Q: A methionine sits just before a glutamate on one helix of the target, a bacterial nuclear transport factor 2 family protein. What is set against that surface?

Target: MSQDVAVLDRELNAMIASGQAMEAFEKFYADDCIMQENRKRPREGKSACRQYQIDFFERVAEFHEGTLLGSAVEGDRSFSEWVFDVTFKNGSRMQNHEISARRWADGKVVFEQFFYEPNITPAD

Starting binder: SEEEERFIEEAEKFLKEFTNKDLRRKLQAAFNRYKRHVRAKEKAKNMNEEEPRYYKVVIKMAKFQLRILMRKMRRAEKGEGEDEDDEEEEEQ

A: A 92-residue minibinder. Its third helix lies across that methionine, target Met22, and nearby Ile54 and Phe57, then reaches a strand around target Phe63. Its second helix meets target Ser18, Gln20 and Glu23. All structures and binding outcomes here come from computation, not measurement. Every change is in the binder, and each mutant is compared with the baseline, the best design up to that point.

Q: What comes of Pro52 to Ala with Gln65 to Tyr? Pro52 has no lasting target contact, and Gln65 rests on target Ser18.

A: The predicted effect is positive, and this becomes the baseline. The binder shifts, with Tyr65 covering target Ser18 and Gly19 and Ala52 making no contact. A flat ring may suit the exposed backbone at a glycine, or removing proline may steady the helix.

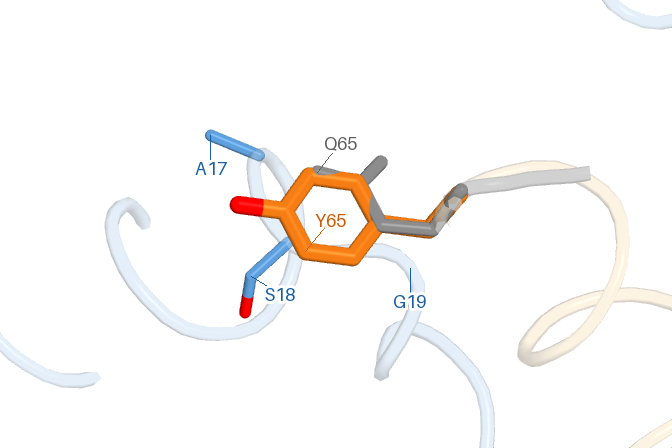
Gln65 to Tyr near target Ala17, Ser18 and Gly19, with the old side chain gray, the new orange and target residues blue. Throughout, dashed lines are the polar contacts of just the one model drawn; the text counts only contacts that most of the models share.

Q: And Glu90 to Asp with Gln92 to Asn, both in the tail and clear of the target?

A: Predicted binding is essentially unchanged, so neither is kept. The shorter side chains also stay off the target.

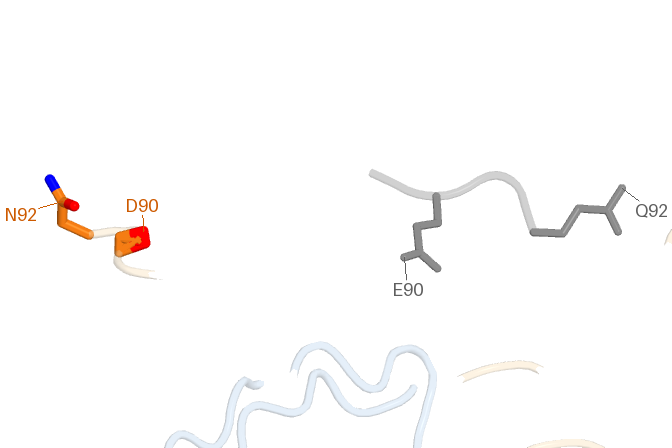
Glu90 to Asp and Gln92 to Asn, with no target residue close enough to draw.

Q: Met61 lies against target Phe57. What about Met61 to Gln, along with Gln92 to Asn in the tail?

A: The predicted effect is neutral, and the baseline stands. Gln61 touches target Ala21, Met22 and Phe57 and hydrogen-bonds to the Met22 backbone, while binder His37 stops packing against target Glu23. The gain and loss may cancel.

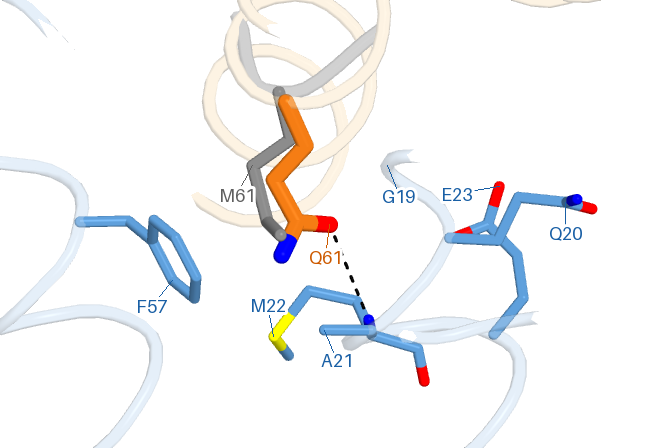
Met61 to Gln beside target Ala21, Met22 and Phe57.

Q: Suppose Tyr54 to Leu, Lys60 to Tyr and Met61 to Ile come together. Tyr54 touches target Met22, Glu26 and Ile54; Lys60 hydrogen-bonds to the backbone of target Phe57, Glu58 and Val60; Met61 meets target Phe57.

A: This mutant underperforms badly in silico and is discarded. No reliable bound arrangement emerges. Tyrosine probably cannot replace lysine's amino group among the carbonyls at the end of a target helix, but any of the changes could be responsible.

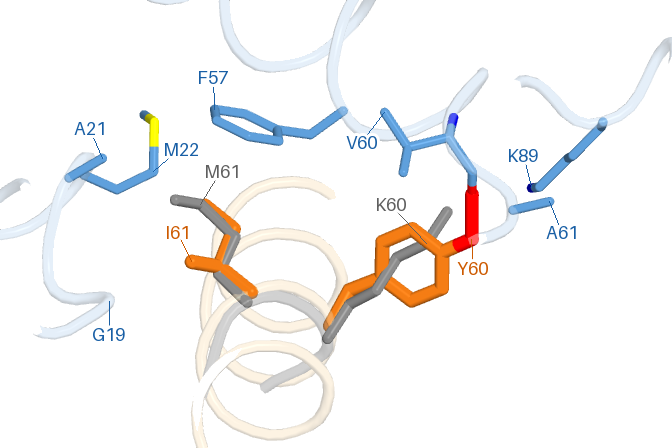
Lys60 to Tyr and Met61 to Ile, with target Met22, Phe57, Val60 and Lys89.

Q: What if Met61 to Gln, beside target Phe57, is paired with Glu88 to Asp, which alters a tail residue away from the target?

A: It is predicted to bind about as tightly as the baseline, which stays. Gln61 again bonds to the target Met22 backbone, and binder His37 again loses its packing on target Glu23.

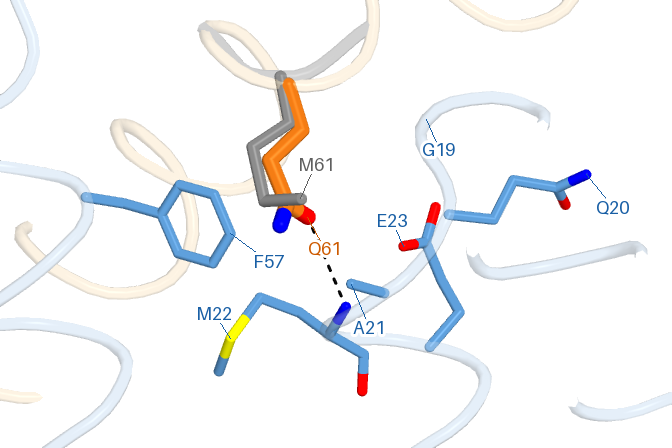
Met61 to Gln among target Gly19, Met22, Glu23 and Phe57.

Q: Now take Phe14 to Ala, Ile59 to Ala and Met61 to Gln. Of the old residues, only Met61 holds a target contact, with Phe57.

A: The trio outperforms the baseline in silico and replaces it. Gln61 makes the same backbone bond, and neither alanine reaches the target. Since Gln61 is neutral in the earlier pairs, the alanines may help by changing how the binder's helices settle, though the contacts don't show this.

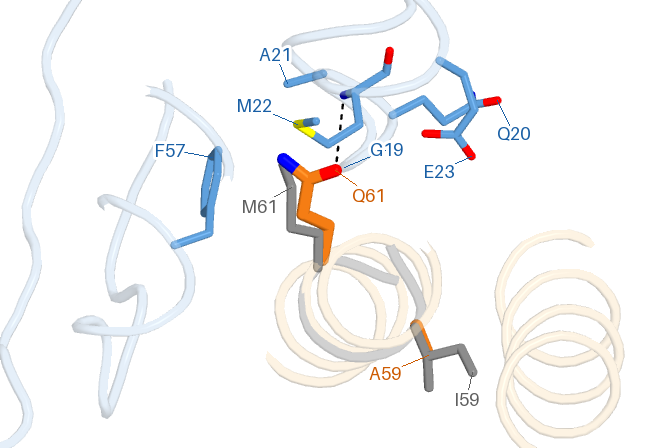
Met61 to Gln and Ile59 to Ala, with target Ala21, Met22 and Phe57.

Q: Lys60 bonds to the backbone of target Phe57, Glu58 and Val60, near the like charge of target Lys89. How does Lys60 to Arg fare, with Glu89 to Ser in the binder's free tail?

A: Predicted binding holds level, and the pair is set aside. Arg60 keeps only the bond to target Val60 and remains near target Lys89. Either positive side chain seems acceptable at this helix end.

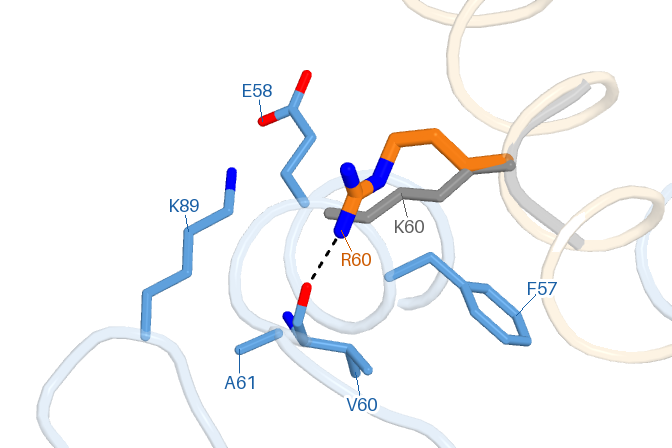
Lys60 to Arg near target Phe57, Glu58, Val60 and Lys89.

Q: Arg53 rests on target Ile54 and forms salt bridges with target Asp55 and Glu58, while Tyr65 covers target Ser18 and Gly19. What follows from Arg53 to Tyr and Tyr65 to Gln?

A: The pair is predicted to weaken binding greatly and is rejected. Tyr53 merely leans on target Glu58, while Gln65 keeps the contacts Tyr65 had. The binder moves, and its Arg71 trades a salt bridge with target Glu62 for a bond to the target His64 backbone. Losing the positive charge at the acidic patch is a likely cause.

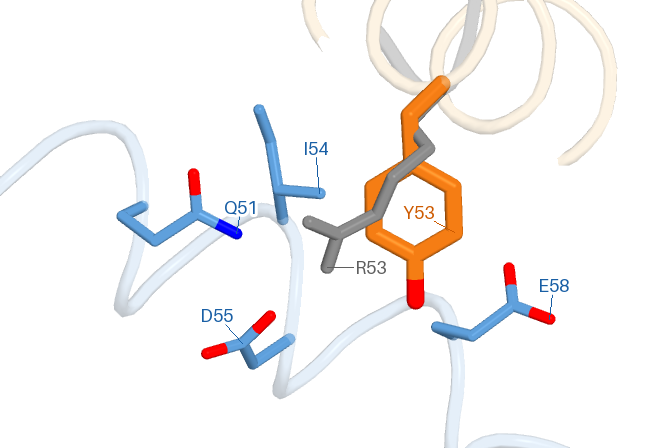
Arg53 to Tyr beside target Ile54, Asp55 and Glu58.

Q: Consider Arg33 to Met, Arg53 to Gln and Phe64 to Tyr. Arg33 touches target Gln20, Arg53 pairs with the acidic patch, and Phe64 lies along the target from Val60 to Phe63.

A: The predicted effect is strongly negative, so the baseline remains. Met33 still touches target Gln20, and Tyr64 adds a bond to the target Ala61 backbone, but Gln53 forms no salt bridges. The binder shifts, losing links to target Glu23 and Glu62 too. The missing charge may matter most, though it is not isolated.

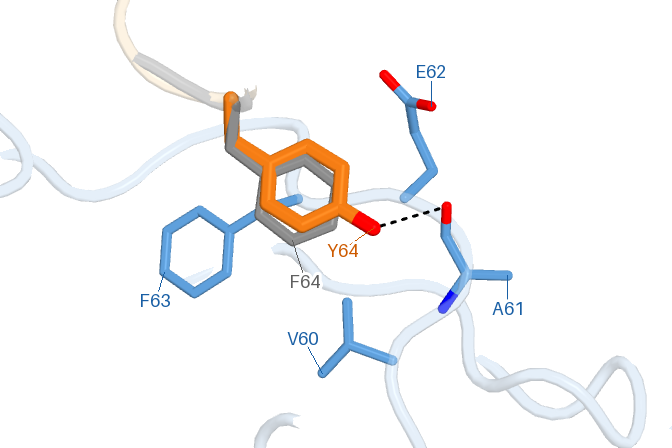
Phe64 to Tyr against target Val60, Ala61, Glu62 and Phe63.

Q: And Glu50 to Gly with Arg53 to Tyr and Phe64 to Tyr? Glu50 only grazes target Gln51, Arg53 holds its salt bridges, and Phe64 covers the target strand.

A: This one is predicted to bind far more weakly and is dropped. Tyr64 bonds to the backbone of target Val60 and Ala61, but the salt bridges at position 53 disappear. The new bonds apparently do not compensate, and Gly50, now out of contact, may loosen the helix.

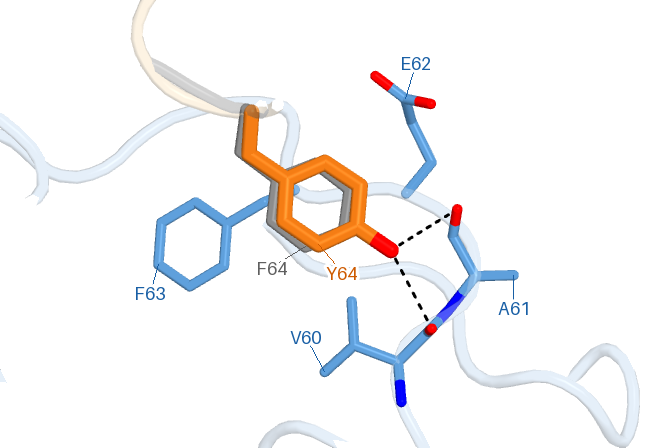
Phe64 to Tyr alongside the target from Val60 to Phe63.

Q: What about Arg53 to Glu, Val57 to Leu and Ala62 to Arg? Arg53 faces target Asp55 and Glu58, Val57 nestles among target Met22, Ile54 and Phe57, and Ala62 brushes target Gly19.

A: It falls far below the baseline in silico and is not kept. The model cannot place it on the target with confidence. Glu53 would put acid against acid, and the larger residues could crowd the interface.

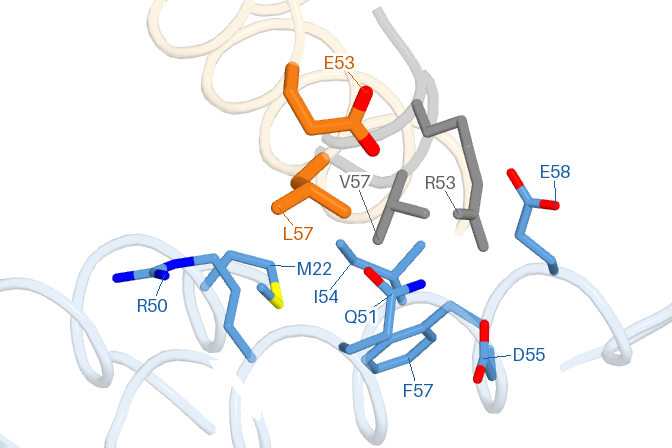
Val57 to Leu and Arg53 to Glu, with target Met22, Ile54, Asp55, Phe57 and Glu58.

Q: Val58 touches target Met22, Phe64 spans target Val60 to Phe63, and Tyr65 covers target Ser18 and Gly19. How do Val58 to Thr, Phe64 to Leu and Tyr65 to Asn do?

A: They are predicted to weaken binding, and none is kept. Thr58 still meets target Met22 and Asn65 gains a bond to the target Ser18 backbone, but Leu64 reaches only target Phe63. Reduced coverage of the strand is a plausible cause, as is a polar group beside the methionine.

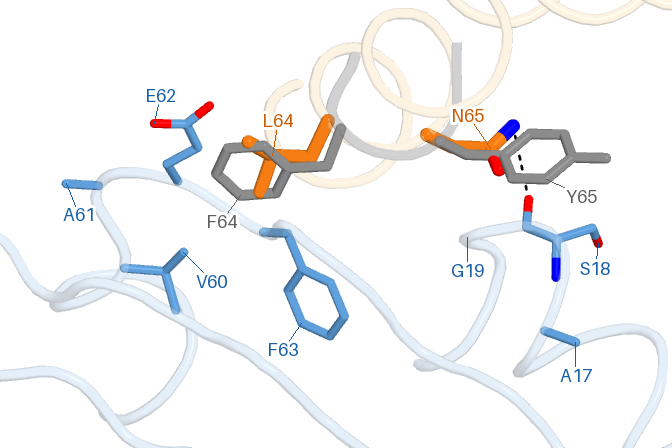
Phe64 to Leu and Tyr65 to Asn, with target Ser18, Gly19, Val60 and Phe63.

Q: What of Glu50 to Asn and Ile68 to Gln? Glu50 skims target Gln51, and Ile68 skims target Phe63, His64 and Glu65.

A: There is no clear predicted effect, so the baseline holds. Both replacements make only glancing contact, suggesting that these edge positions contribute little.

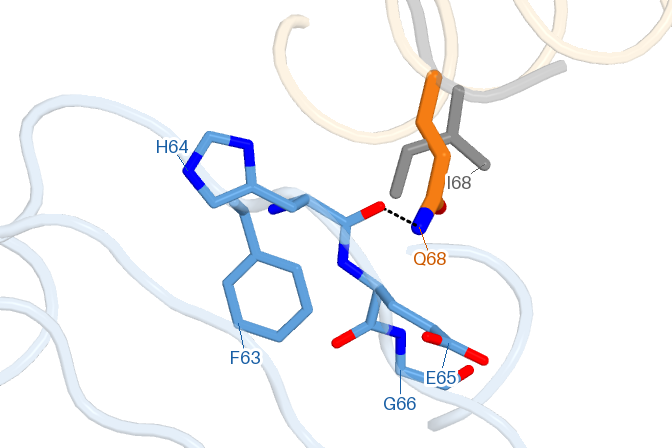
Ile68 to Gln near target Phe63, His64, Glu65 and Gly66.

Q: Gln61 touches target Met22 and Phe57 and bonds to the Met22 backbone. What happens with Gln61 to Asp, plus Glu89 to Tyr in the unengaged tail?

A: The mutant matches the baseline in silico without displacing it. Asp61 touches target Gly19 and Phe57 and bonds to the backbone of target Gln20 and Ala21. Those bonds may be offset by repulsion from target Glu23 and by binder Arg71 losing its salt bridge.

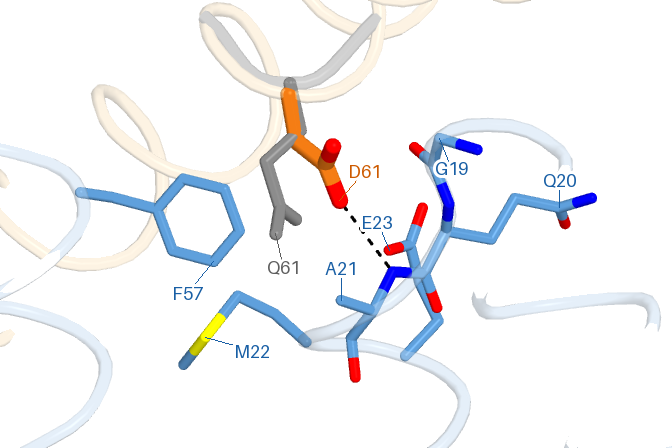
Gln61 to Asp near target Gln20, Ala21, Glu23 and Phe57.

Q: And Arg33 to Ser with Arg53 to Glu, where the arginines meet target Gln20 and the acidic patch respectively?

A: Weaker binding is predicted, and the pair is left behind. Ser33 loses touch with the target. Glu53 rests on target Ile54 and Glu58, but probable repulsion replaces the salt bridges.

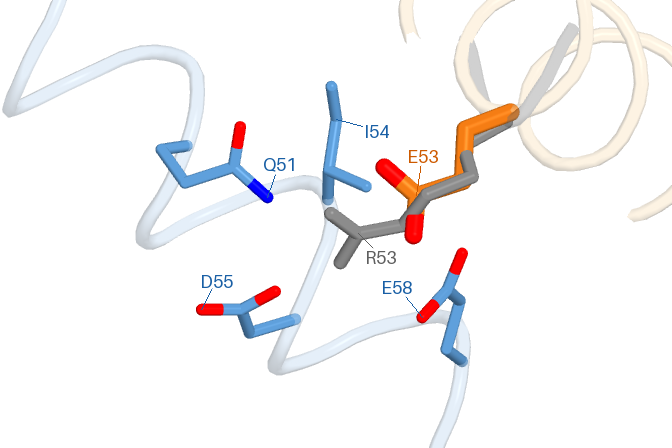
Arg53 to Glu facing target Ile54, Asp55 and Glu58.

Q: How about Arg33 to Lys, at target Gln20, with Tyr65 to Asn, at target Ser18 and Gly19?

A: The predicted effect is negligible, and the baseline is retained. Lys33 hydrogen-bonds to target Gln20, and Asn65 to the target Ser18 backbone. A ring thus seems optional at position 65, which points to Thr58 or Leu64 in the earlier mutant carrying Asn65.

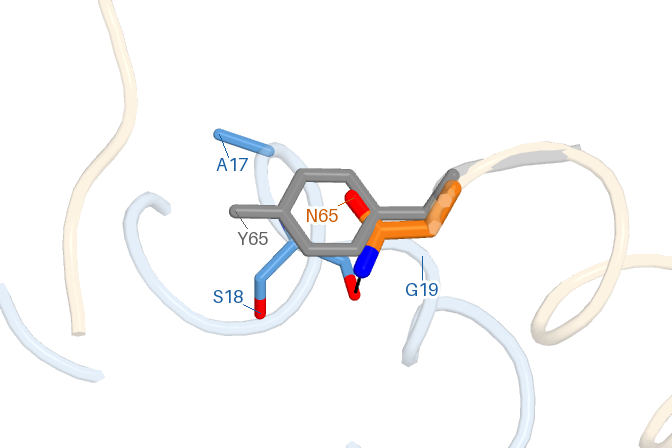
Tyr65 to Asn beside target Ala17, Ser18 and Gly19.

Q: His37 hydrogen-bonds to target Glu23, and Gln61 to the target Met22 backbone. What do His37 to Asn and Gln61 to Val bring?

A: This mutant is predicted to bind more tightly and becomes the baseline. Both bonds vanish: Asn37 only grazes target Glu23, and Val61 sits against target Gly19 and Phe57. Binder Arg53 and Val57 now press on target Glu58, while binder Tyr54 leaves target Glu26 and Ile54. Smaller side chains may let the helix seat better, but neither change can be credited alone.

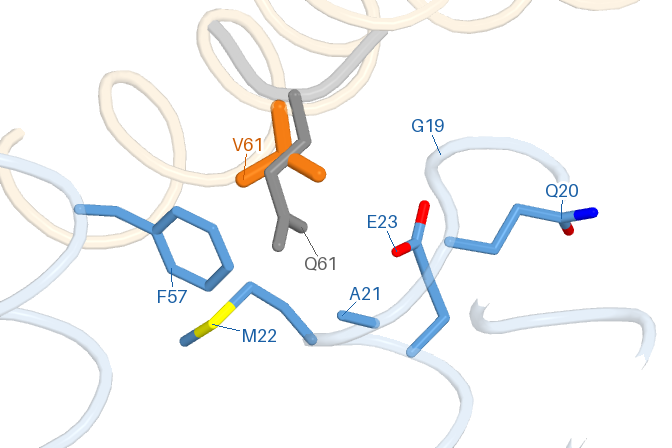
Gln61 to Val beside target Gly19, Met22 and Phe57.

Q: What about Glu88 to Asp with Gln92 to Asn, where neither old residue engages the target?

A: Predicted binding hardly moves, so neither is adopted. These tail positions still lie outside the interface.

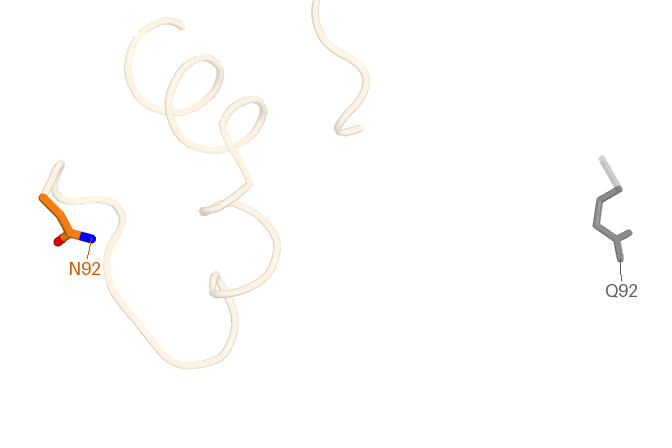
Gln92 to Asn, with no target residue near enough to show.

Q: Val58 meets target Met22; Phe64 touches target Val60, Glu62 and Phe63; Arg71 pairs with target Glu62 and bonds to the target His64 backbone. What results from Val58 to Met, Phe64 to Tyr and Arg71 to Glu?

A: The predicted effect is sharply negative, and the mutant is rejected. The binder shifts, Met58 extends to target Glu23, Tyr64 bonds to the target Val60 backbone but leaves Glu62, and Glu71 loses contact. Charge reversal near target Glu62 may be costly, though the other changes could share the blame.

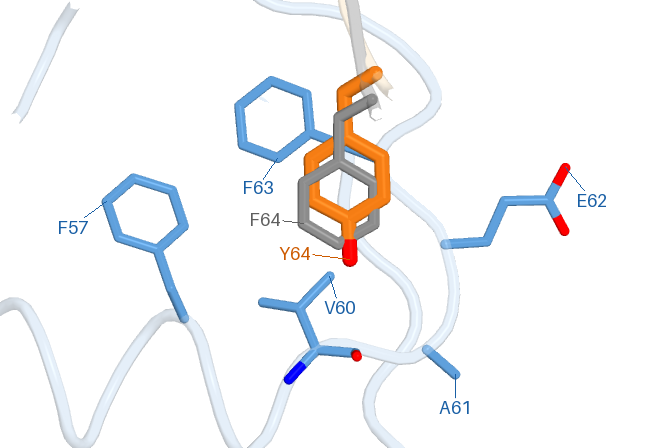
Phe64 to Tyr near target Phe57, Val60, Glu62 and Phe63.

Q: Which design comes out best overall?

A: The one carrying Ala14, Asn37, Ala52, Ala59, Val61 and Tyr65. It is predicted to bind far more tightly than the start, with a confidently modelled interface.

Its sequence: SEEEERFIEEAEKALKEFTNKDLRRKLQAAFNRYKRNVRAKEKAKNMNEEEARYYKVVAKVAKFYLRILMRKMRRAEKGEGEDEDDEEEEEQ

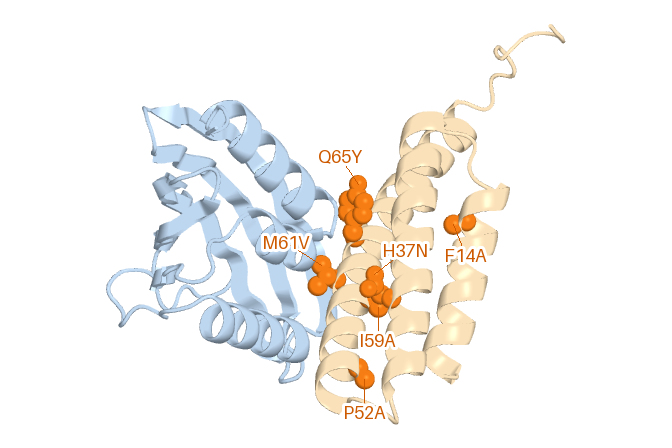
The final complex, with the target pale blue, the binder pale orange and side chains that differ from the start as orange spheres.

Q: So what does this target want from a binder?

A: The predictions favor a helix with a nonpolar middle and positive charges around it. Binder Tyr54, Val57, Val58 and Val61 cover the patch around target Met22, Ile54 and Phe57, and Phe64 lies on the strand. Arg53 pairs with target Asp55 and Glu58, Lys or Arg at binder position 60 meets backbone carbonyls, and Arg71 reaches target Glu62. Binder positions 33, 61 and 65 accept several side chains, and the tail seems indifferent.

The predictions argue against giving up Arg53 or Phe64, or making position 71 acidic, although those changes always come with others. They also discourage collecting hydrogen bonds at the expense of salt bridges or broad packing.